# Tuning a helical minibinder against a putative pre-16S rRNA nuclease

Target, a putative pre-16S rRNA nuclease from Verrucomicrobiota (possibly one domain of it): MPNYLGVDYGTKRIGLAWADDLGIALPIGAFPGVDDSSYLEKFREVVEQKKINEIIVGYPIHMDGTVGIRAKEVDIFIKTIEETFKIPVHRVDERLTSVAAEQAIGKQSAKKKKQNLGKIDASAAGLILHDFIENRKIIAPPGI

Starting binder, 65 residues: SEEERRRRAKERLKRILKERLRDDLENQYPNMYEEPPEYEEYKEEYEIYSEYIDRQVDRRFEALQ

Modelled complex:
């Protein structure tokens, strides 16, 4: 029975979602990003509380299929998580997930959109995880 | 009827998932009943993710038809 953690990476905020044997990805929330020294502790608390067995991370690919600096940051993040927790980490293409997350939250005034930024991040993590559960498509690690 | 049983199964799954959502949010906002700003945050997050749950469950049951 795999318990999956879906991750929308960020330097300021990380969006998290999870799924168990019900197969429905549930957003958890927005958490401290990698520029916050507490991020690994908060990440660990979620991994332990939800008994996570596999981690699914959105992988930022430019719309033309190339990868840039952001993808290299995600690769560093993934290596840190693998070494810290000894849990398999998989990459999932996220090119359309942010747009879908905004559509899922719906149209909003500028005021409400500002208030919902963390909720957008959590919804993106949920969509990343949902796509993985439905399609089981992953991206191979770089240089392999 | 089969249609009625399917509808009840869908509603039950939504209820189960929303209870999990509520439990998670209560852990995130342990003082929401004493702190009005915290309760407003809880309420807004619950609404957003509750709608997300509805769509995901609806999509699941559409795929089974």
């Amino acid at each position: 029975m795999p318990n999956y953690l879906g991750v929308d990476y960020g330097t300021k905020r990380i969006g998290l979602a999870w799924a168990d044997d019900l197969g429905i990805a549930l957003p958890i929330g927005a958490f401290p990003g990698v520029d916050d020294s507490s991020y690994l502790e908060k990440f660990r608390e979620v991994v332990e509380q939800k008994k996570i067995n596999e981690i699914i991370v959105g992988y930022p690919i430019h719309m033309d299929g190339t990868v840039g600096i952001r993808a290299k940051e995600v690769d560093i993040f993934i290596k840190t998580i693998e070494e810290t927790f000894k849990i398999p980490v998989h990459r999932v293409d996220e090119r359309l997930t942010s747009v879908a997350a905004e559509q899922a939250i719906g149209k909003q005034s500028a005021k409400k959109k500002k208030q919902n930024l963390g909720k957008i991040d959590a919804s993106a993590a949920g969509l990343i995880l949902h796509d993985f559960i439905e399609n089981r498509k992953i991206i191979a690690p770089p240089g392999i | 009827s089969e249609e009625e049983r399917r509808r009840r199964a869908k509603e039950r799954l939504k209820r189960i998932l929303k209870e999990r959502l509520r439990d998670d949010l209560e852990n995130q906002y342990p003082n929401m009943y004493e702190e009005p700003p915290e309760y407003e945050e809880y309420k807004e997050e619950y609404e957003i993710y509750s709608e997300y749950i509805d769509r995901q469950v609806d999509r699941r049951f559409e795929a089974l038809q």

The site included a loop and strand running from the target's Asp20 to Pro27, along with neighboring helices bearing Lys50, Ala104, Lys119 and His130. The binder's helix 1 met the loop and Lys50, while its helix 2 lay across the strand and the other helices.

All structures and binding changes here came from a computational model, and none was measured. Each mutant was built on and compared with the reference, the top-ranked design at that point.

## The salt bridge at the loop and the middle of helix 2

R20M/Q56N changed two polar binder residues. Arg20 had formed a salt bridge with the target's Asp20 and rested against Leu22, and Gln56 had hydrogen-bonded to His130. Predicted affinity fell, and the starting design remained the reference. The model could not place this mutant reliably. Methionine lacks the charge and asparagine has less reach, so either could have been responsible.

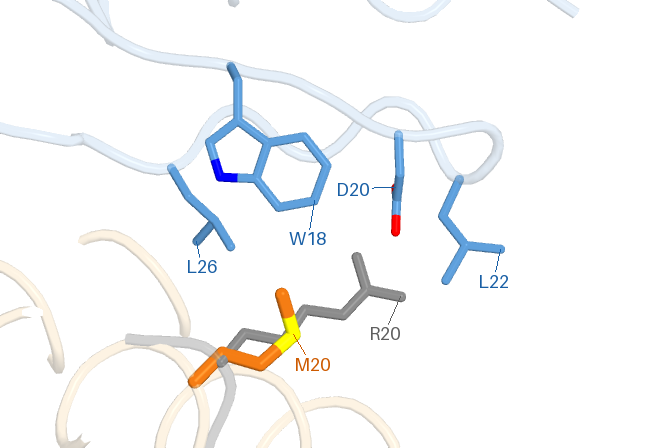
R20M near the target's Trp18, Asp20, Leu22 and Leu26, with the old side chain gray, the new one orange and target residues blue. Dashes in these pictures mark polar contacts in a single prediction; a bond that most other predictions lack is treated as absent in the text.

R55I replaced an arginine that touched the target's Ala104 and hydrogen-bonded to its backbone. Predicted affinity was essentially unchanged, and the mutation was not kept. Ile55 made no lasting contact, which suggested that the arginine's hydrogen bond had been worth little.

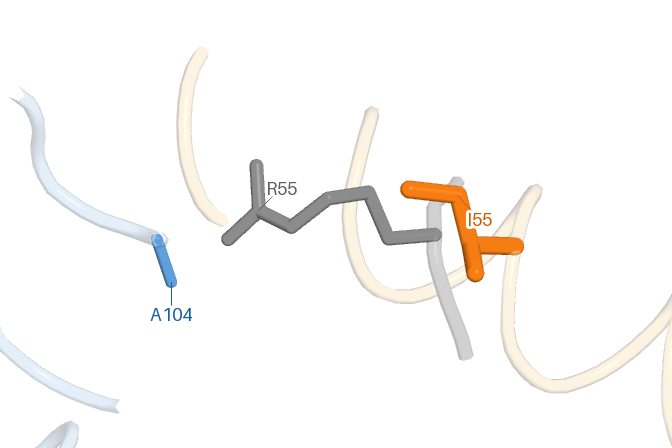
R55I beside the target's Ala104.

In I48F/I53V, the outgoing Ile48 had leaned on the target's Lys119 and Ile53 on Leu26. The pair was predicted to stabilize the complex and became the reference. Phe48 reached Ile105 as well as Lys119, while Val53 only grazed Leu26, and the binder's Tyr52 lost its hydrogen bond to the Ala25 backbone. A ring spanning isoleucine and the aliphatic stem of lysine was a plausible gain, though the mutations were not tested separately.

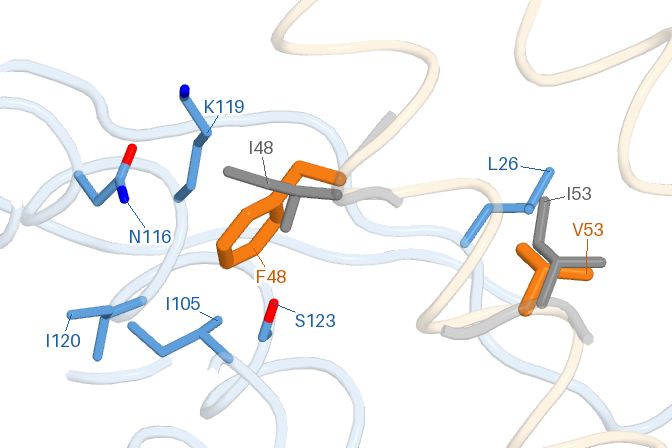
I48F/I53V among the target's Leu26, Ile105, Asn116, Lys119 and Ser123.

## Around the target's Asp20 to Pro27 stretch

R20V/R59D removed two binder arginines. In this reference, Arg20 paired with the target's Asp20 and lay against Trp18 and Leu26, whereas Arg59 only brushed Glu134. The changes were expected to hurt badly and were dropped. No dependable binding arrangement emerged. Valine could not supply the salt bridge, and an aspartate near Glu134 may have added repulsion.

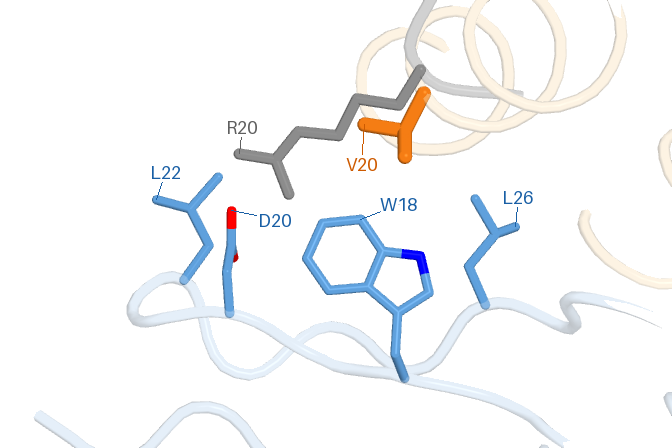
R20V with the target's Trp18, Asp20, Leu22 and Leu26.

Q56L swapped out the glutamine that hydrogen-bonded to the target's His130. Predicted affinity was lower, so the reference stood. Leu56 made nonpolar contact with Ile24 and His130, which in this background apparently did not repay the lost hydrogen bond.

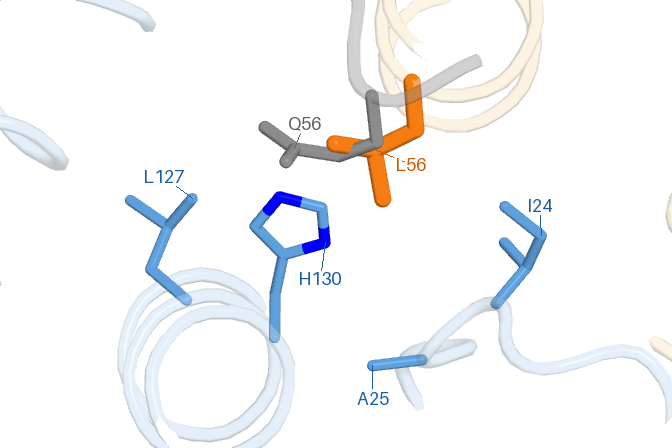
Q56L near the target's Ile24, Ala25, Leu127 and His130.

L17F enlarged a helix 1 residue that sat against the target's Ile24 and Leu26. This was predicted to destabilize the complex and was discarded. Phe17 kept Ile24 but traded Leu26 for Leu22, perhaps because the rigid ring fitted poorly where the leucine had been.

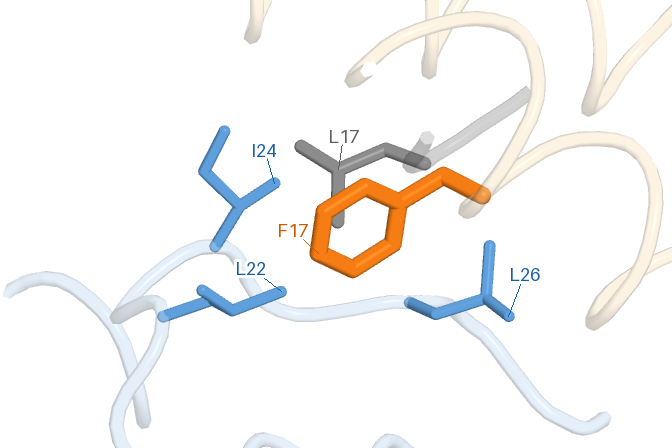
L17F facing the target's Leu22, Ile24 and Leu26.

Y52L replaced a tyrosine that touched the target's Pro27, Gly126 and Leu127 and hydrogen-bonded to the Gly126 backbone. Predicted affinity rose, making this the new reference. Leu52 nestled against Pro27, Ser123 and Leu127. Elsewhere, the binder's Leu21 and Val53 gained contact with Leu26, and its Gln56 with Ile24. The smaller side chain probably let the helices settle more snugly, outweighing the hydrogen bond.

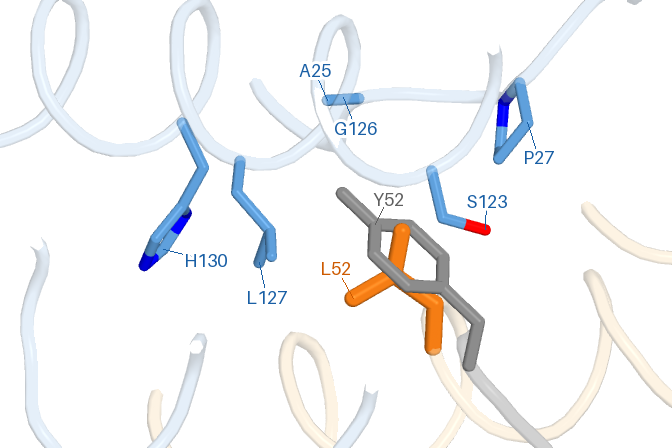
Y52L with the target's Pro27, Ser123, Gly126 and Leu127.

## The helix 2 face and its helix 1 neighbors

Y49H/R60Y altered two well-separated points on helix 2. Tyr49 had fitted against the target's Pro27, Lys119 and Ala122, and Arg60 had touched Ile24 while hydrogen-bonding to the backbone of Leu22 and Gly23. Predicted affinity fell sharply, and the pair was rejected. The mutant's placement was uncertain. Histidine offers less nonpolar surface than tyrosine, and tyrosine cannot reproduce arginine's spread of hydrogen-bond donors, so both may have contributed.

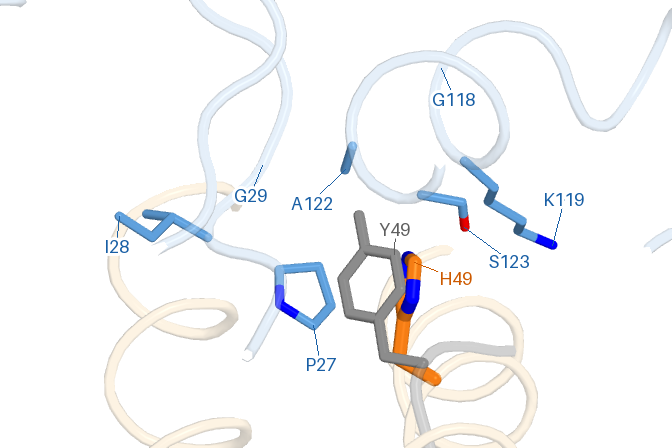
Y49H near the target's Pro27, Lys119, Ala122 and Ser123.

N27E/Q56L revisited position 56, now with Leu52 one turn away. The binder's Asn27 had hardly reached the target's Gln49. Gln56 had contacted Ile24, Ala25 and His130, with hydrogen bonds to His130 and the Ala25 backbone. The combination was expected to help and was adopted as the reference.

Glu27 hydrogen-bonded to the target's Gln49, and Leu56 rested on His130. The binder's Arg20 picked up Leu22, while its Leu21 lost Leu26. Since Q56L alone had lowered predicted affinity earlier, the gain could have come from Glu27, from leucine suiting the Leu52 background better, or from both.

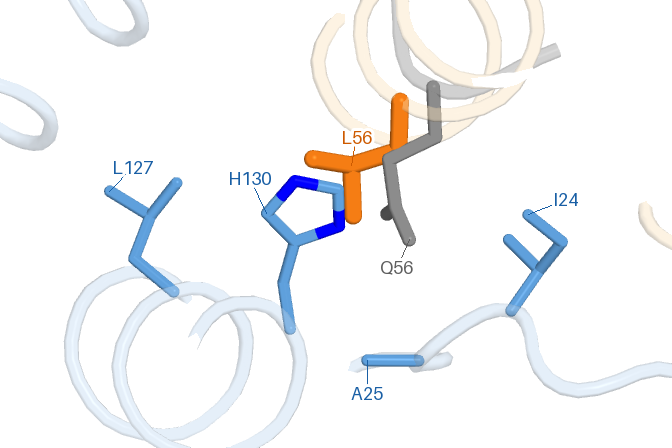
Q56L beside the target's Ile24, Ala25, Leu127 and His130.

F48L/V53I changed Phe48, which contacted the target's Ile105, Asn116 and Lys119, and Val53, which contacted Leu26. Predicted affinity was much lower, and neither mutation was retained. Leu48 kept Ile105 and Lys119 but lost Asn116, Ile53 still touched Leu26, and the binder's Glu41 gained a salt bridge to Lys119. This fitted a preference for a ring at 48, although extra bulk at 53 could also have mattered.

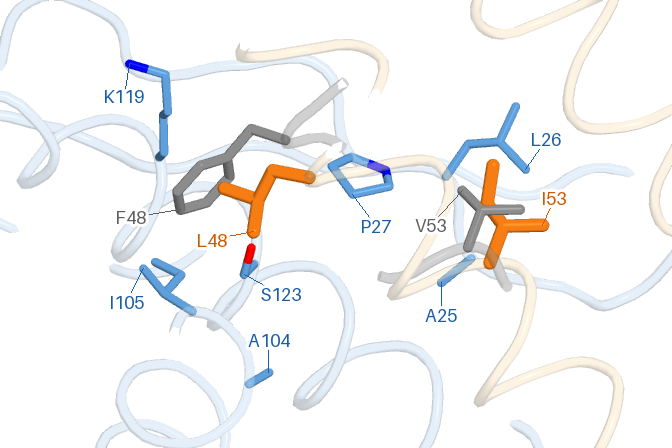
F48L/V53I with the target's Leu26, Pro27, Ile105 and Lys119.

L21Y/L56W introduced two large aromatics. The binder's Leu21 had only skimmed the target's Leu26 and Pro27, and Leu56 had lain against His130. The pair was predicted to destabilize the complex severely and was set aside. The model found no convincing fit, possibly because one or both rings crowded the interface.

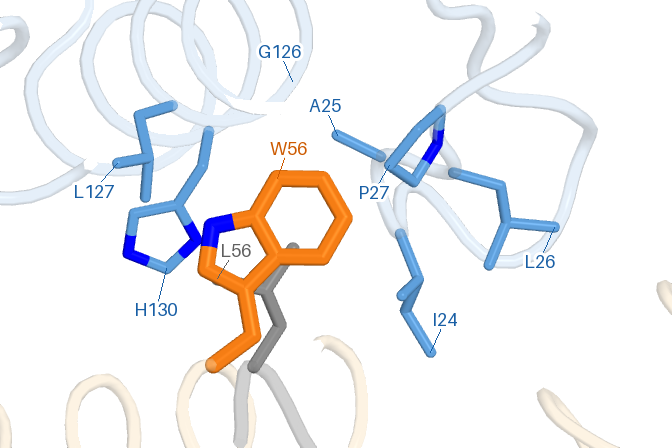
L56W near the target's Ile24, Ala25, Leu127 and His130.

R12K/F48W combined a swap at Arg12, which had no consistent target contact, with a larger ring in place of Phe48 against Ile105, Asn116 and Lys119. Predicted affinity stayed about level, so Arg12 and Phe48 remained. Lys12 also stayed clear of the target. Trp48 touched Gln108, Asn116, Lys119 and Ile120 and hydrogen-bonded to Ser123, but left Ile105. The site seemed to have room for tryptophan without rewarding it.

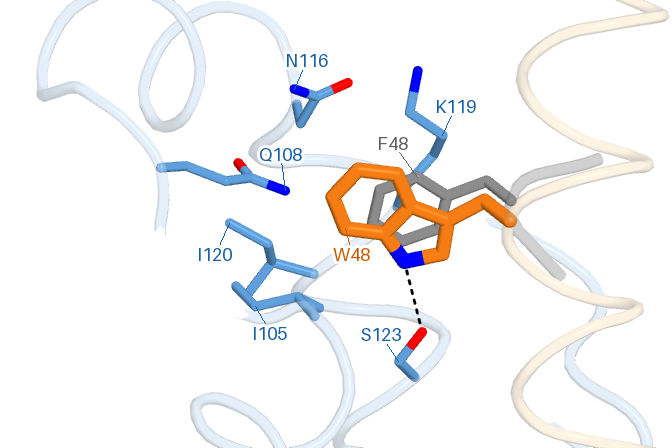
F48W among the target's Ile105, Gln108, Asn116, Lys119, Ile120 and Ser123.

Y49M, on its own, replaced the binder tyrosine lying against the target's Pro27, Lys119 and Ala122. Predicted affinity dropped steeply, and the tyrosine stayed. The mutant could not be docked with confidence. A flexible hydrophobic chain was apparently no substitute for a broad ring against proline and the lysine stem, in keeping with the earlier mutant carrying histidine here.

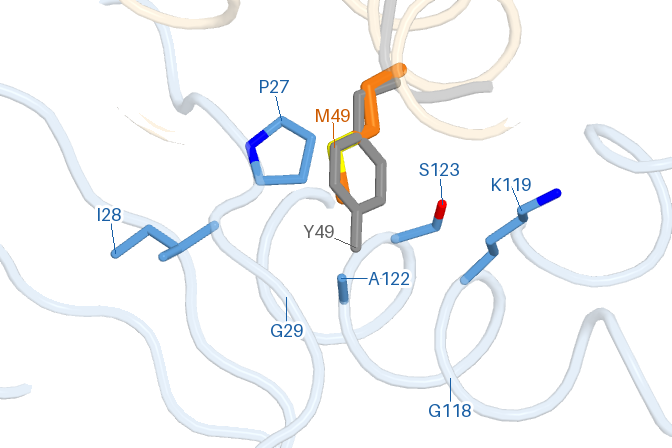
Y49M with the target's Pro27, Lys119, Ala122 and Ser123.

## The edges of the interface

R12P/D24E changed two helix 1 residues. Arg12 had made no steady contact, while the binder's Asp24 had hydrogen-bonded to the target's Trp18 and formed a salt bridge with Lys50. The pair was expected to hurt considerably and was not carried forward. Glu24 preserved the salt bridge but lost the bond to Trp18. Pro12 did not engage the target, but proline disrupts helical backbone hydrogen bonding and may have distorted the binder.

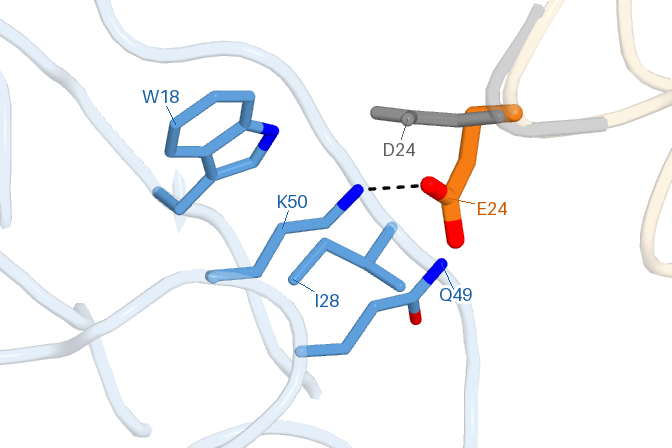
D24E near the target's Trp18, Ile28, Gln49 and Lys50.

Q28L/R60F made two polar binder residues hydrophobic. Gln28 had hydrogen-bonded to the backbone of the target's Ile28. Arg60 had bonded to the Gly23 backbone, formed a salt bridge with Glu134 and touched Ile24 and Ile139. Predicted affinity was far lower, leaving the reference in place. The modelled arrangement was again unreliable. Neither new side chain could hydrogen-bond, which may have left the target's backbone groups without partners.

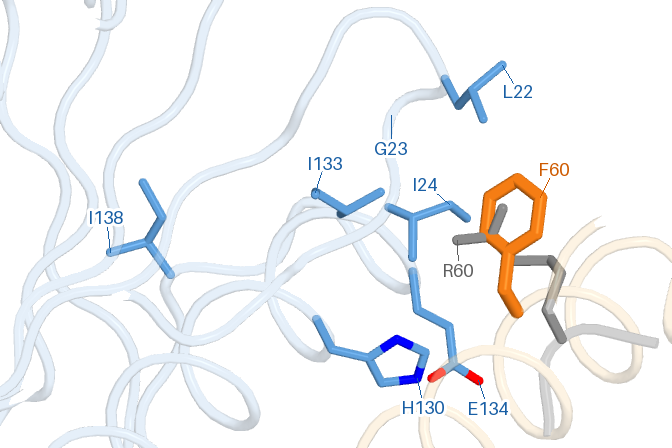
R60F with the target's Gly23, Ile24, His130 and Glu134.

L17A/L64Q trimmed Leu17, which contacted the target's Ile24 and Leu26, and replaced Leu64, which only just reached Ile139. Predicted affinity was higher, and this mutant became the reference. Ala17 retained Ile24, and Gln64 had no stable contact. The binder's Leu13 gained contact with Ile24, Ile16 with Leu22 and Asp24 with Trp18, while Val53 lost Leu26 and Arg60 lost Ile24. Alanine may have let helix 1 approach the loop more closely, consistent with the L17F result, but a contribution from Gln64 could not be excluded.

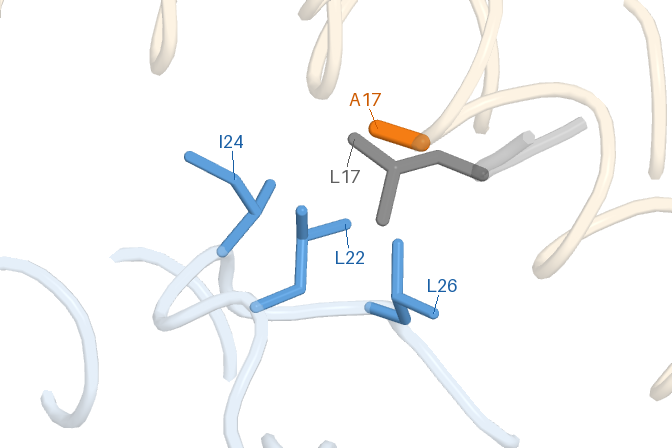
L17A facing the target's Leu22, Ile24 and Leu26.

## The whole interface

That last mutant was the best overall, carrying L17A/N27E/I48F/Y52L/I53V/Q56L/L64Q. Its predicted affinity was much higher than the starting design's, and its interface was modelled with confidence.

Final binder: SEEERRRRAKERLKRIAKERLRDDLEEQYPNMYEEPPEYEEYKEEYEFYSELVDRLVDRRFEAQQ

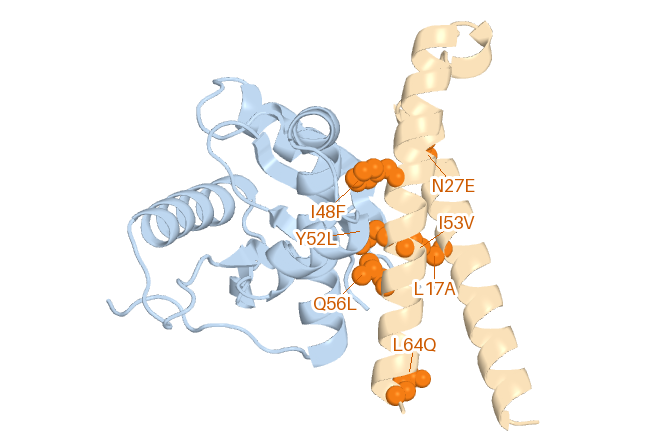
The final complex, with the target pale blue, the binder pale orange and side chains that differ from the start as orange spheres.

The predictions favored a hydrophobic core on helix 2: an aromatic at 48 against the target's Ile105 and Lys119, tyrosine at 49 against Pro27 and Ala122, and leucine rather than tyrosine at 52 against Pro27 and Leu127. The single mutants at 49 and 52 gave the clearest evidence. Leucine at 56, against His130, was favored only alongside Leu52 and Glu27. On helix 1, a small residue at 17 went with Leu13 and Ile16 covering the target's Leu22 and Ile24.

Around that core, the favored designs kept the binder's Arg20 for the target's Asp20 and Asp21, Asp24 for Trp18 and Lys50, Gln28 for the Ile28 backbone, and Arg60 for Gly23 and Glu134. These were only ever changed in double mutants, so their individual weights remained uncertain, whereas Arg55 appeared dispensable.

The predictions argued against replacing Tyr49 or putting a ring at 17. Less directly, they disfavored stripping out those polar anchors, adding large aromatics at 21 and 56, and placing proline in helix 1.